The target is the DUF559 domain-containing protein of an uncultured Caudovirales phage.

Target sequence: MKHDYSAAVRLACRALQIPEPTAEYVFALPRKFRADFCWIPQQIILEIEGGTWIQGRHSRGESDHEKYNLAASLGYRVFRTTPQKVGNLALYHLIKGLL

Starting minibinder sequence: MVIEAPNGLTAEIGPDLDSPENVAIPLIDKDGNLLYIIVATLDGKIVSEDIEVLKFIGLSKEDAERIAKEAAERYRREQ

Modelled complex:
Amino acid sequence: MKHDYSAAVRLACRALQIPEPTAEYVFALPRKFRADFCWIPQQIILEIEGGTWIQGRHSRGESDHEKYNLAASLGYRVFRTTPQKVGNLALYHLIKGLL
Amino acid sequence: MVIEAPNGLTAEIGPDLDSPENVAIPLIDKDGNLLYIIVATLDGKIVSEDIEVLKFIGLSKEDAERIAKEAAERYRREQ
Repeated sequence: MKHDYSAAVRLACRALQIPEPTAEYVFALPRKFRADFCWIPQQIILEIEGGTWIQGRHSRGESDHEKYNLAASLGYRVFRTTPQKVGNLALYHLIKGLL
Repeated sequence: MVIEAPNGLTAEIGPDLDSPENVAIPLIDKDGNLLYIIVATLDGKIVSEDIEVLKFIGLSKEDAERIAKEAAERYRREQ
């Protein structure tokens, strides 16, 4: 399933009047790890993990560890959520406090 | 399985993969964009937080409640 969560993220950002992140941001060249969303100036990454309707389609278990460790080493703050919670504002309130 | 919603939106119905006791109800616009996922119990009680954001896509709380109740009912019927 190819759900695009950009519209849901933009809706949450609109609700809290925070800037929209860049989708599908590639960081950590030459490794080319991809973040679902990134507020680039603040080095804040948002990852939407899991699927709504497809069997166990996860982003990539072992490579996710390497990606998250590298992001942390580069100064990124990584927030993770699920499709079912992408519209819950608590996460975006935390992000707003860091912008 | 879909429910028609106001403002040209559709609501899909399926399992909440994080909480099997619930139903997940993605709200999709006419272009196929996922705008929000309502999560409800199997008897139609909304458990999603912050559903007031739906006002930005033209859905009232009452609209969301009707959708959730219908979705849960149809989901149970198909079990």

All structures and changes in binding described here are computed predictions, and none has been measured.

What happens with L17->E, in a binder loop where the leucine rests against the target's T52? Predicted affinity rises, and this variant becomes the parent, the design to which the next swaps are applied. The glutamate only grazes the target's Q84, so the contacts do not explain the gain. A charged side chain may simply be more comfortable in an exposed loop.

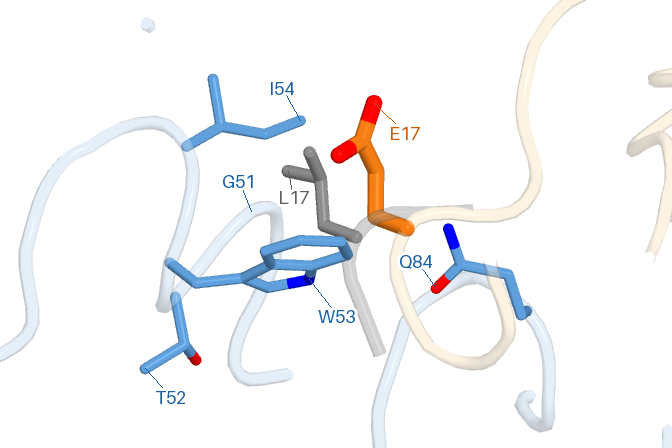
L17->E, with the old side chain in gray, the new one in orange and the target's G51, T52, W53, I54 and Q84 in blue. Dashes in these pictures mark polar contacts in a single prediction; only those that persist from model to model count as bonds in the text.

How does the parent respond to D50->N together with F56->Y? The binder's loop residue D50 lies against the target's L89 and hydrogen-bonds to its backbone, while F56, in the binder's first helix, covers the target's helical L11, R14 and A15. Predicted affinity falls steeply, and no reliable binding pose emerges. Losing the aspartate's charge could weaken its bond, or the added hydroxyl could sit badly on a largely nonpolar patch; the pair cannot separate these effects.

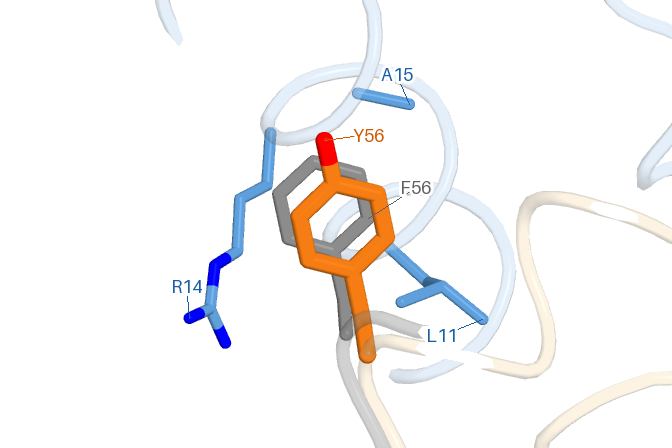
F56->Y beside the target's L11, R14 and A15.

What about L35->Q with I37->A, both in the binder's fourth strand? L35 brushes the target's A7, A8 and L11, and I37 packs against the target's P83 and Q84. The result is a large fall in predicted affinity, with the binder's position left uncertain. Both swaps remove nonpolar surface from the strand, and either could be responsible.

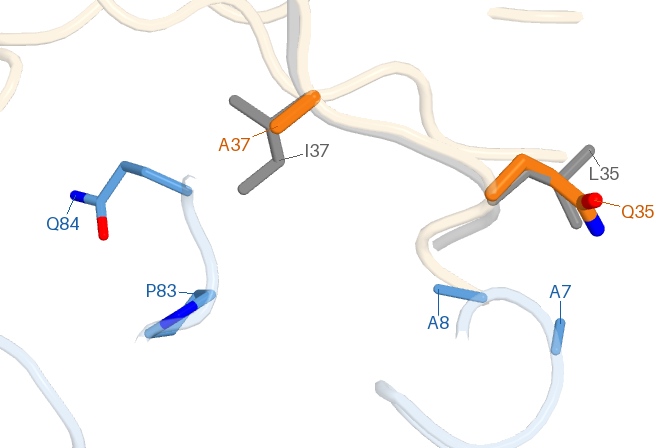
I37->A and L35->Q near the target's A7, A8, P83 and Q84.

Next come L34->F and F56->L: what do they do? The binder's loop residue L34 leans on the target's Y5 and shares a backbone hydrogen bond with its A8, and F56 lies on the target's L11, R14 and A15. Predicted affinity falls. F34 keeps that bond and packs against the target's Y5, A8, W53 and V86, while L56 retains the phenylalanine's partners. The binder's L35 gains the target's L11, but its I37 loses the target's P83. The larger residue at 34 may nudge the strand out of place, though neither swap is isolated here.

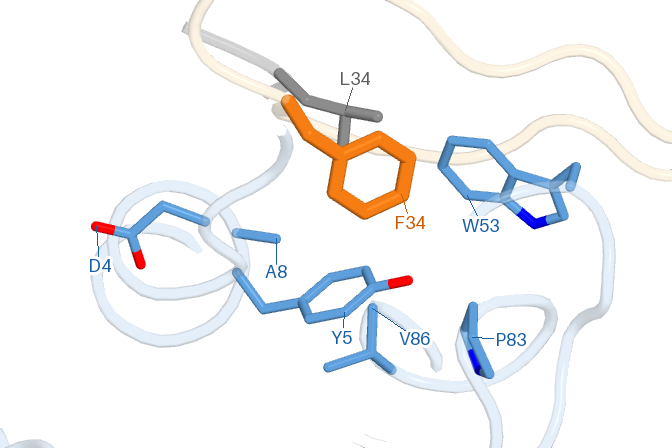
L34->F among the target's D4, Y5, A8, W53, P83 and V86.

How does L34->Y fare alone, replacing the same leucine next to the target's Y5 and A8? This time predicted affinity falls sharply, and the model finds no convincing complex. Given the previous variant, a plausible reading is that an aromatic ring fits awkwardly here and that one bearing a hydroxyl is harder still to accommodate.

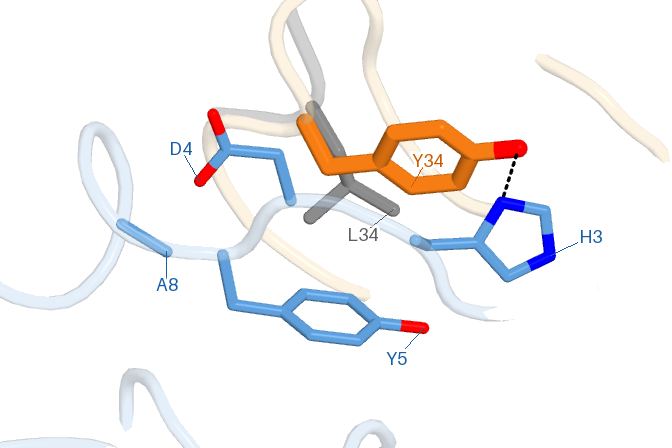
L34->Y with the target's H3, D4, Y5 and A8.

What follows from D50->F, where the aspartate both touches the target's L89 and bonds to its backbone? The variant's predicted affinity falls below the parent's. F50 still lies on L89, and the binder's E17 picks up the target's G51, but the hydrogen bond is gone. Phenylalanine has no side-chain group to make that bond, and nonpolar contact apparently does not compensate.

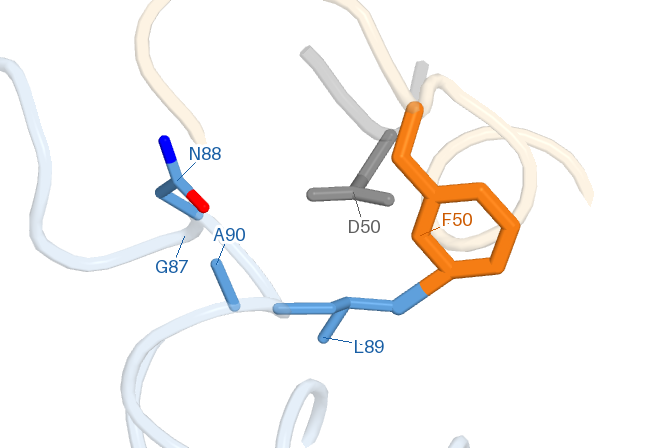
D50->F alongside the target's G87, N88, L89 and A90.

Suppose D50->K is combined with F56->E, changing the residues that meet the target's L89 and its L11, R14 and A15: what then? Predicted affinity falls a long way, and no trustworthy pose remains. Lysine cannot accept a hydrogen bond as aspartate does, and glutamate brings a charge to the target's L11 and A15, even with R14 nearby as a possible partner. Both may contribute.

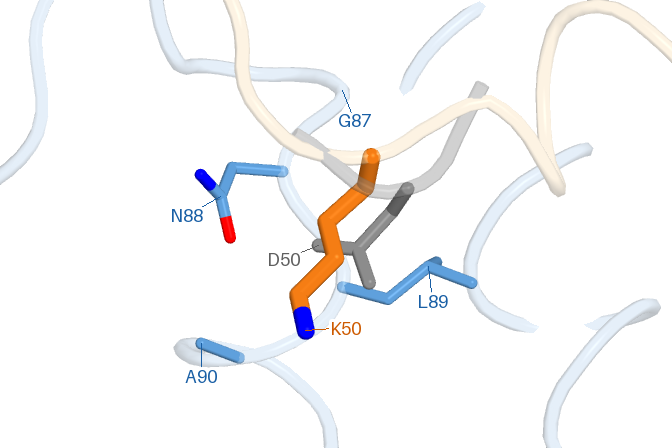
D50->K next to the target's G87, N88, L89 and A90.

Where do E17->L and S48->V lead? Both are in binder loops, with E17 just reaching the target's Q84 and S48 making no lasting contact. Predicted affinity falls. L17 settles against the target's W53, and V48 has no steady partner either. Since the first swap undoes the earlier gain, it could account for the loss, although valine's share is unknown.

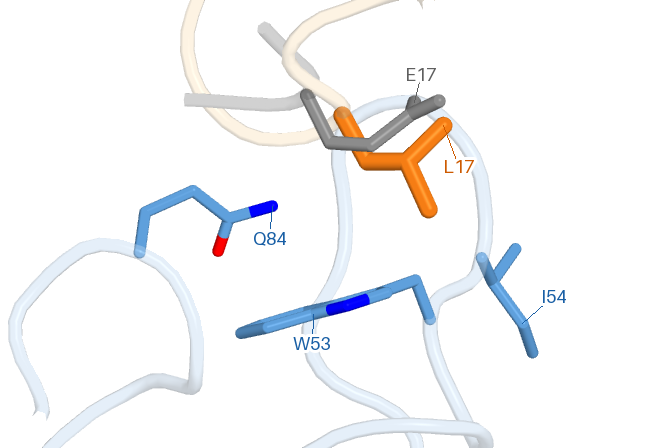
E17->L near the target's W53, I54 and Q84.

What is the effect of Y36->Q, on the binder's fourth strand, where the tyrosine lies over the target's loop residue G87? The fall in predicted affinity is large, and the binder has no dependable placement. Glycine has no side chain, so it leaves backbone exposed for a flat ring to cover. A flexible, polar glutamine is probably a poor substitute.

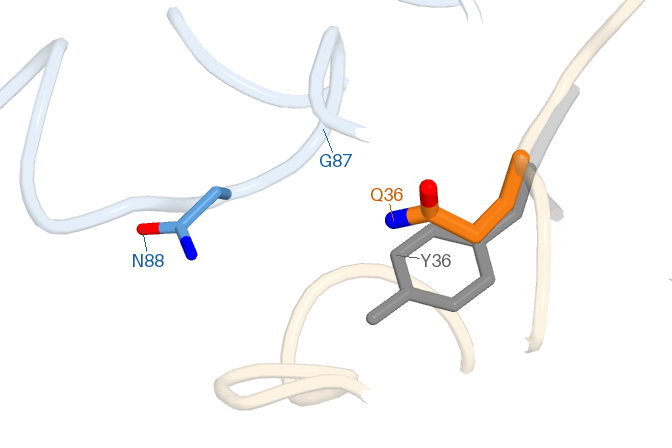
Y36->Q beside the target's G87 and N88.

And D16->N, at a binder loop position that only skims the target's Q84? Predicted affinity is essentially unchanged, so the parent stays. Asparagine makes the same faint contact, suggesting that the charge matters little in this pose.

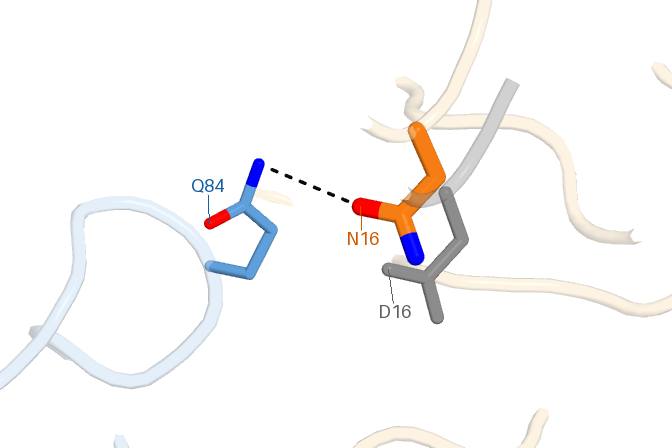
D16->N with the target's Q84.

What does F56->R do by itself, in place of the ring that covers the target's L11, R14 and A15? Down goes predicted affinity, by a wide margin, and no credible pose is found. Arginine would put a positive charge beside the target's own R14 and offer less nonpolar cover to L11 and A15, which likely explains the loss.

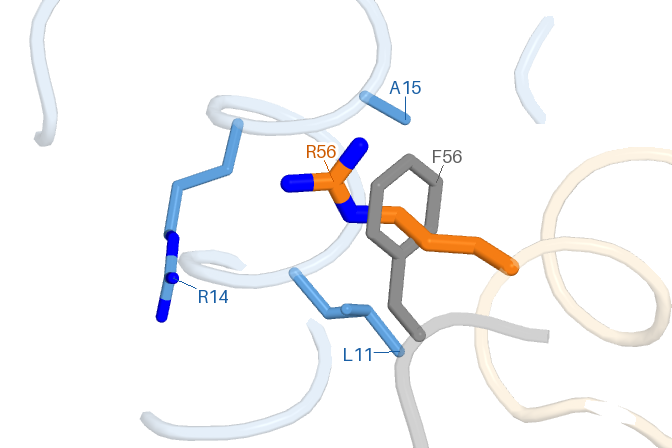
F56->R facing the target's L11, R14 and A15.

How do E49->P and I57->K work out? The binder's loop residue E49 lightly touches the target's N88, and I57, in the binder's first helix, packs against the target's L11. Predicted affinity falls heavily, leaving the arrangement of the complex unresolved. Proline may distort the backbone just before the binder's D50, and lysine would set a charge against a leucine. Either could suffice.

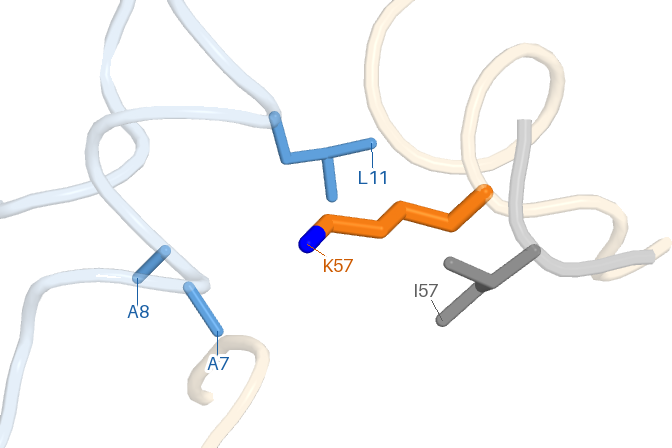
I57->K, with the variant laid onto the parent's pose, near the target's A7, A8 and L11.

What comes of N33->Y with L35->M? The binder's loop residue N33 grazes the target's A7, and strand residue L35 is in light contact with the target's A7, A8 and L11. Together the swaps make predicted affinity fall. Y33 only brushes the target's D4 and A7, M35 packs against A7, and the binder's P26 gains the target's M1. These contacts offer no clear reason for the decline.

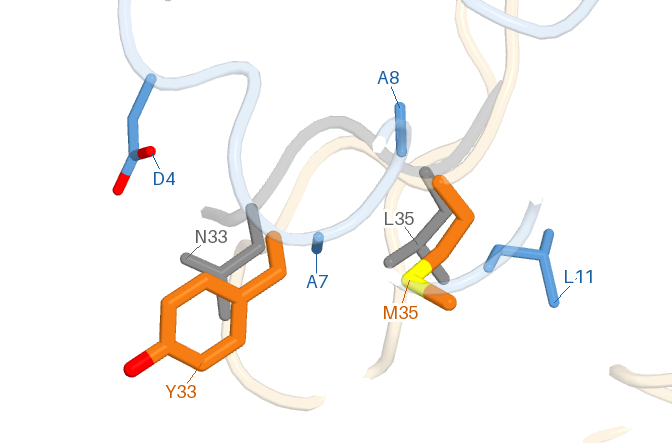
L35->M and N33->Y by the target's D4, A7, A8 and L11.

What happens when G14->E accompanies F56->L? G14, in the binder's second strand, has no consistent target partner, while F56 sits on the target's L11, R14 and A15. Predicted affinity rises, and both swaps pass into the new parent. E14 makes no steady contact, whereas L56 keeps all three partners and adds a hydrogen bond from its backbone to R14. Leucine may let the helix sit more snugly, or replacing a flexible glycine may steady the strand. F56->L also appeared in a losing pair, so it cannot be credited alone.

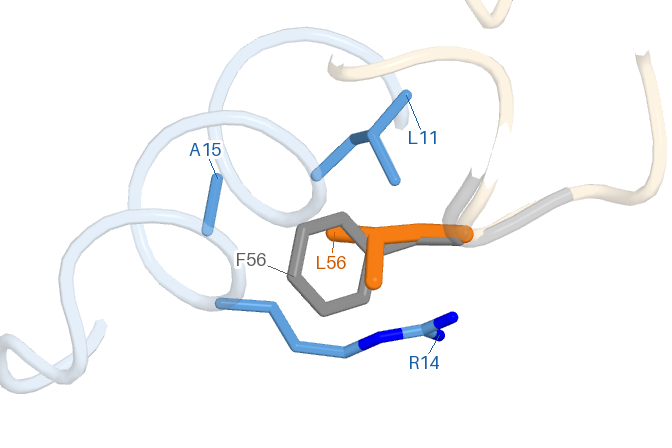
F56->L against the target's L11, R14 and A15.

How does E17->L play out in this parent, where the glutamate skims the target's G51, W53 and Q84? Predicted affinity holds about level, and the glutamate is retained. L17 brushes the target's G51, I54 and Q84, and the binder's L56 loses its backbone bond to the target's R14. The earlier advantage of glutamate seems to depend on the rest of the design.

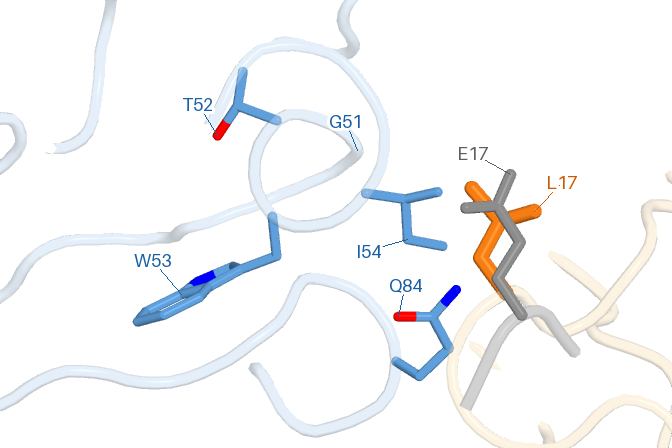
E17->L among the target's G51, T52, W53, I54 and Q84.

What about I37->T, at the binder strand position that packs against the target's P83 and Q84? Predicted affinity rises, making this variant the parent. T37 still lies against Q84, now hydrogen-bonds to that residue's backbone, and uses its own backbone to bond with the target's N88. The whole pose shifts: the binder's E14 and the backbone of its P15 bond to Q84, and its D16 forms a salt bridge with the target's K85. In exchange, the binder's L34 loses the target's Y5 and A8, and its L56 loses the bond to R14. Threonine keeps isoleucine's branched shape while adding a hydroxyl, which probably favors this more polar fit.

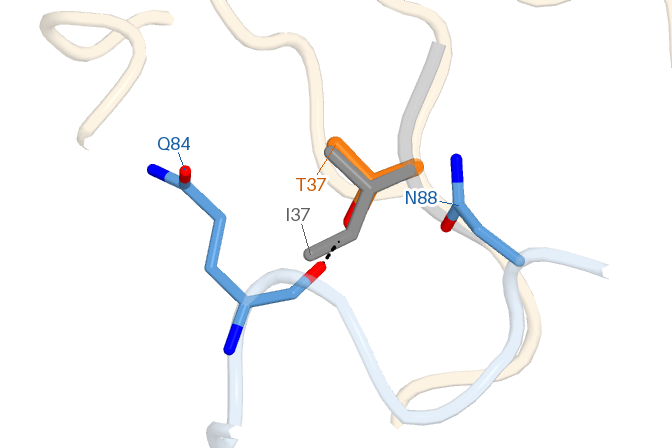
I37->T, with the old binder laid onto the new pose, beside the target's Q84 and N88.

How does the binder's first helix take V53->Y and I57->F, where V53 rests on the target's L89 and I57 on its L11? There is a steep fall in predicted affinity. Y53 reaches the target's L11, A15 and L89 and bonds to the backbone of its A12, but F57 hardly meets L11. The binder's D50 trades its bond with the L89 backbone for one with the target's H93, and the binder's L35 and Y36 lose the target's L11 and G87, respectively. The two rings together seem too bulky, displacing established contacts.

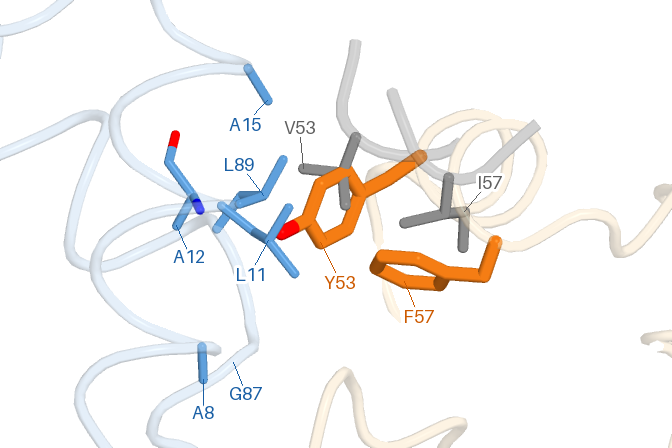
V53->Y and I57->F with the target's A8, L11, A12, A15, G87 and L89.

What results from E17->L plus V53->D? In the current pose, the binder's E17 packs against the target's T82 and Q84, bonding to T82 by its side chain and to Q84 by its backbone, while V53 touches the target's L89. Predicted affinity falls drastically, with no well-defined complex. Leucine cannot make the side-chain bond, and aspartate puts a charge against a nonpolar residue. E17->L was neutral only before the pose shifted, so both swaps remain suspects.

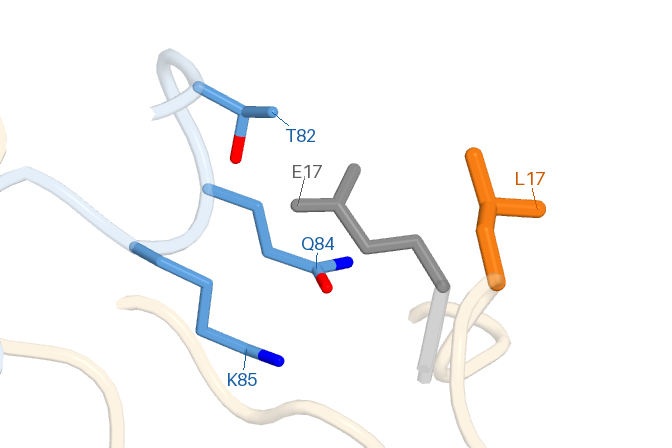
E17->L, with the variant laid onto the parent's pose, near the target's T82, Q84 and K85.

What does L56->A do at the binder helix position covering the target's L11, R14 and A15? Predicted affinity falls. Alanine makes only a glancing contact with L11 and is apparently too short to span the patch.

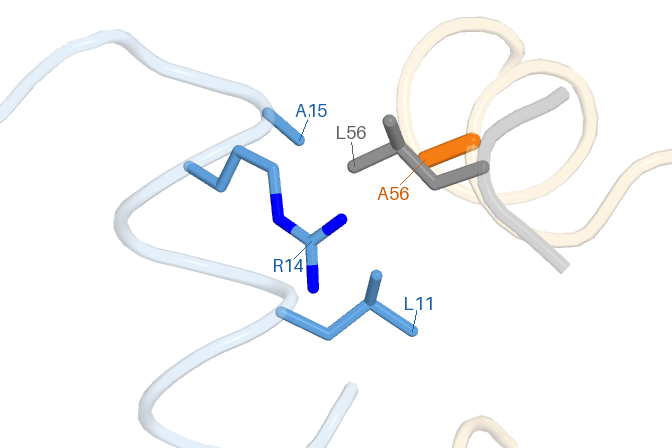
L56->A opposite the target's L11, R14 and A15.

The best design overall is the I37->T variant, which also carries L17->E, G14->E and F56->L. Its predicted affinity is far above that of the starting design, and its interface is modelled with confidence.

Final sequence: MVIEAPNGLTAEIEPDEDSPENVAIPLIDKDGNLLYTIVATLDGKIVSEDIEVLKLIGLSKEDAERIAKEAAERYRREQ

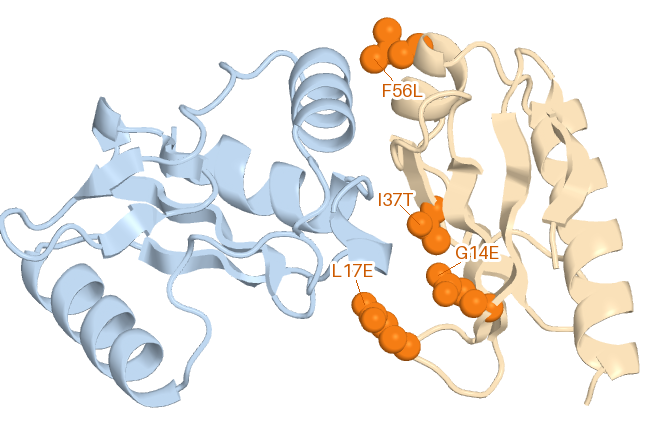
The whole final complex, with the target in pale blue, the binder in pale orange and the side chains that differ from the start as orange spheres.

The predictions favor a binder that covers the target's L11, R14, A15 and L89 with nonpolar side chains of moderate size. L56 spans the first three, supported by L35 and I57 on L11 and by V53 on L89. Alanine at binder position 56 appears too small, and arginine there is strongly disfavored. Pairs of swaps that put charges at 53 or 57, or rings at both, also do badly.

Along the target's T82 to L89, the predictions favor a ring at binder position 36 over G87 and N88, threonine at 37 bonding to the Q84 backbone, and aspartate at 50 bonding to the L89 backbone. In the final pose, the binder's acidic E14, D16, E17 and D18 supply hydrogen bonds to the target's Q84 and T82 and salt bridges to its K85, though their separate contributions in that pose are untested. Rings at binder position 34 were disfavored in the earlier pose. Above all, the predictions argue against trading the Y36 ring or the D50 hydrogen bond away, and against adding bulk merely to touch more of the target.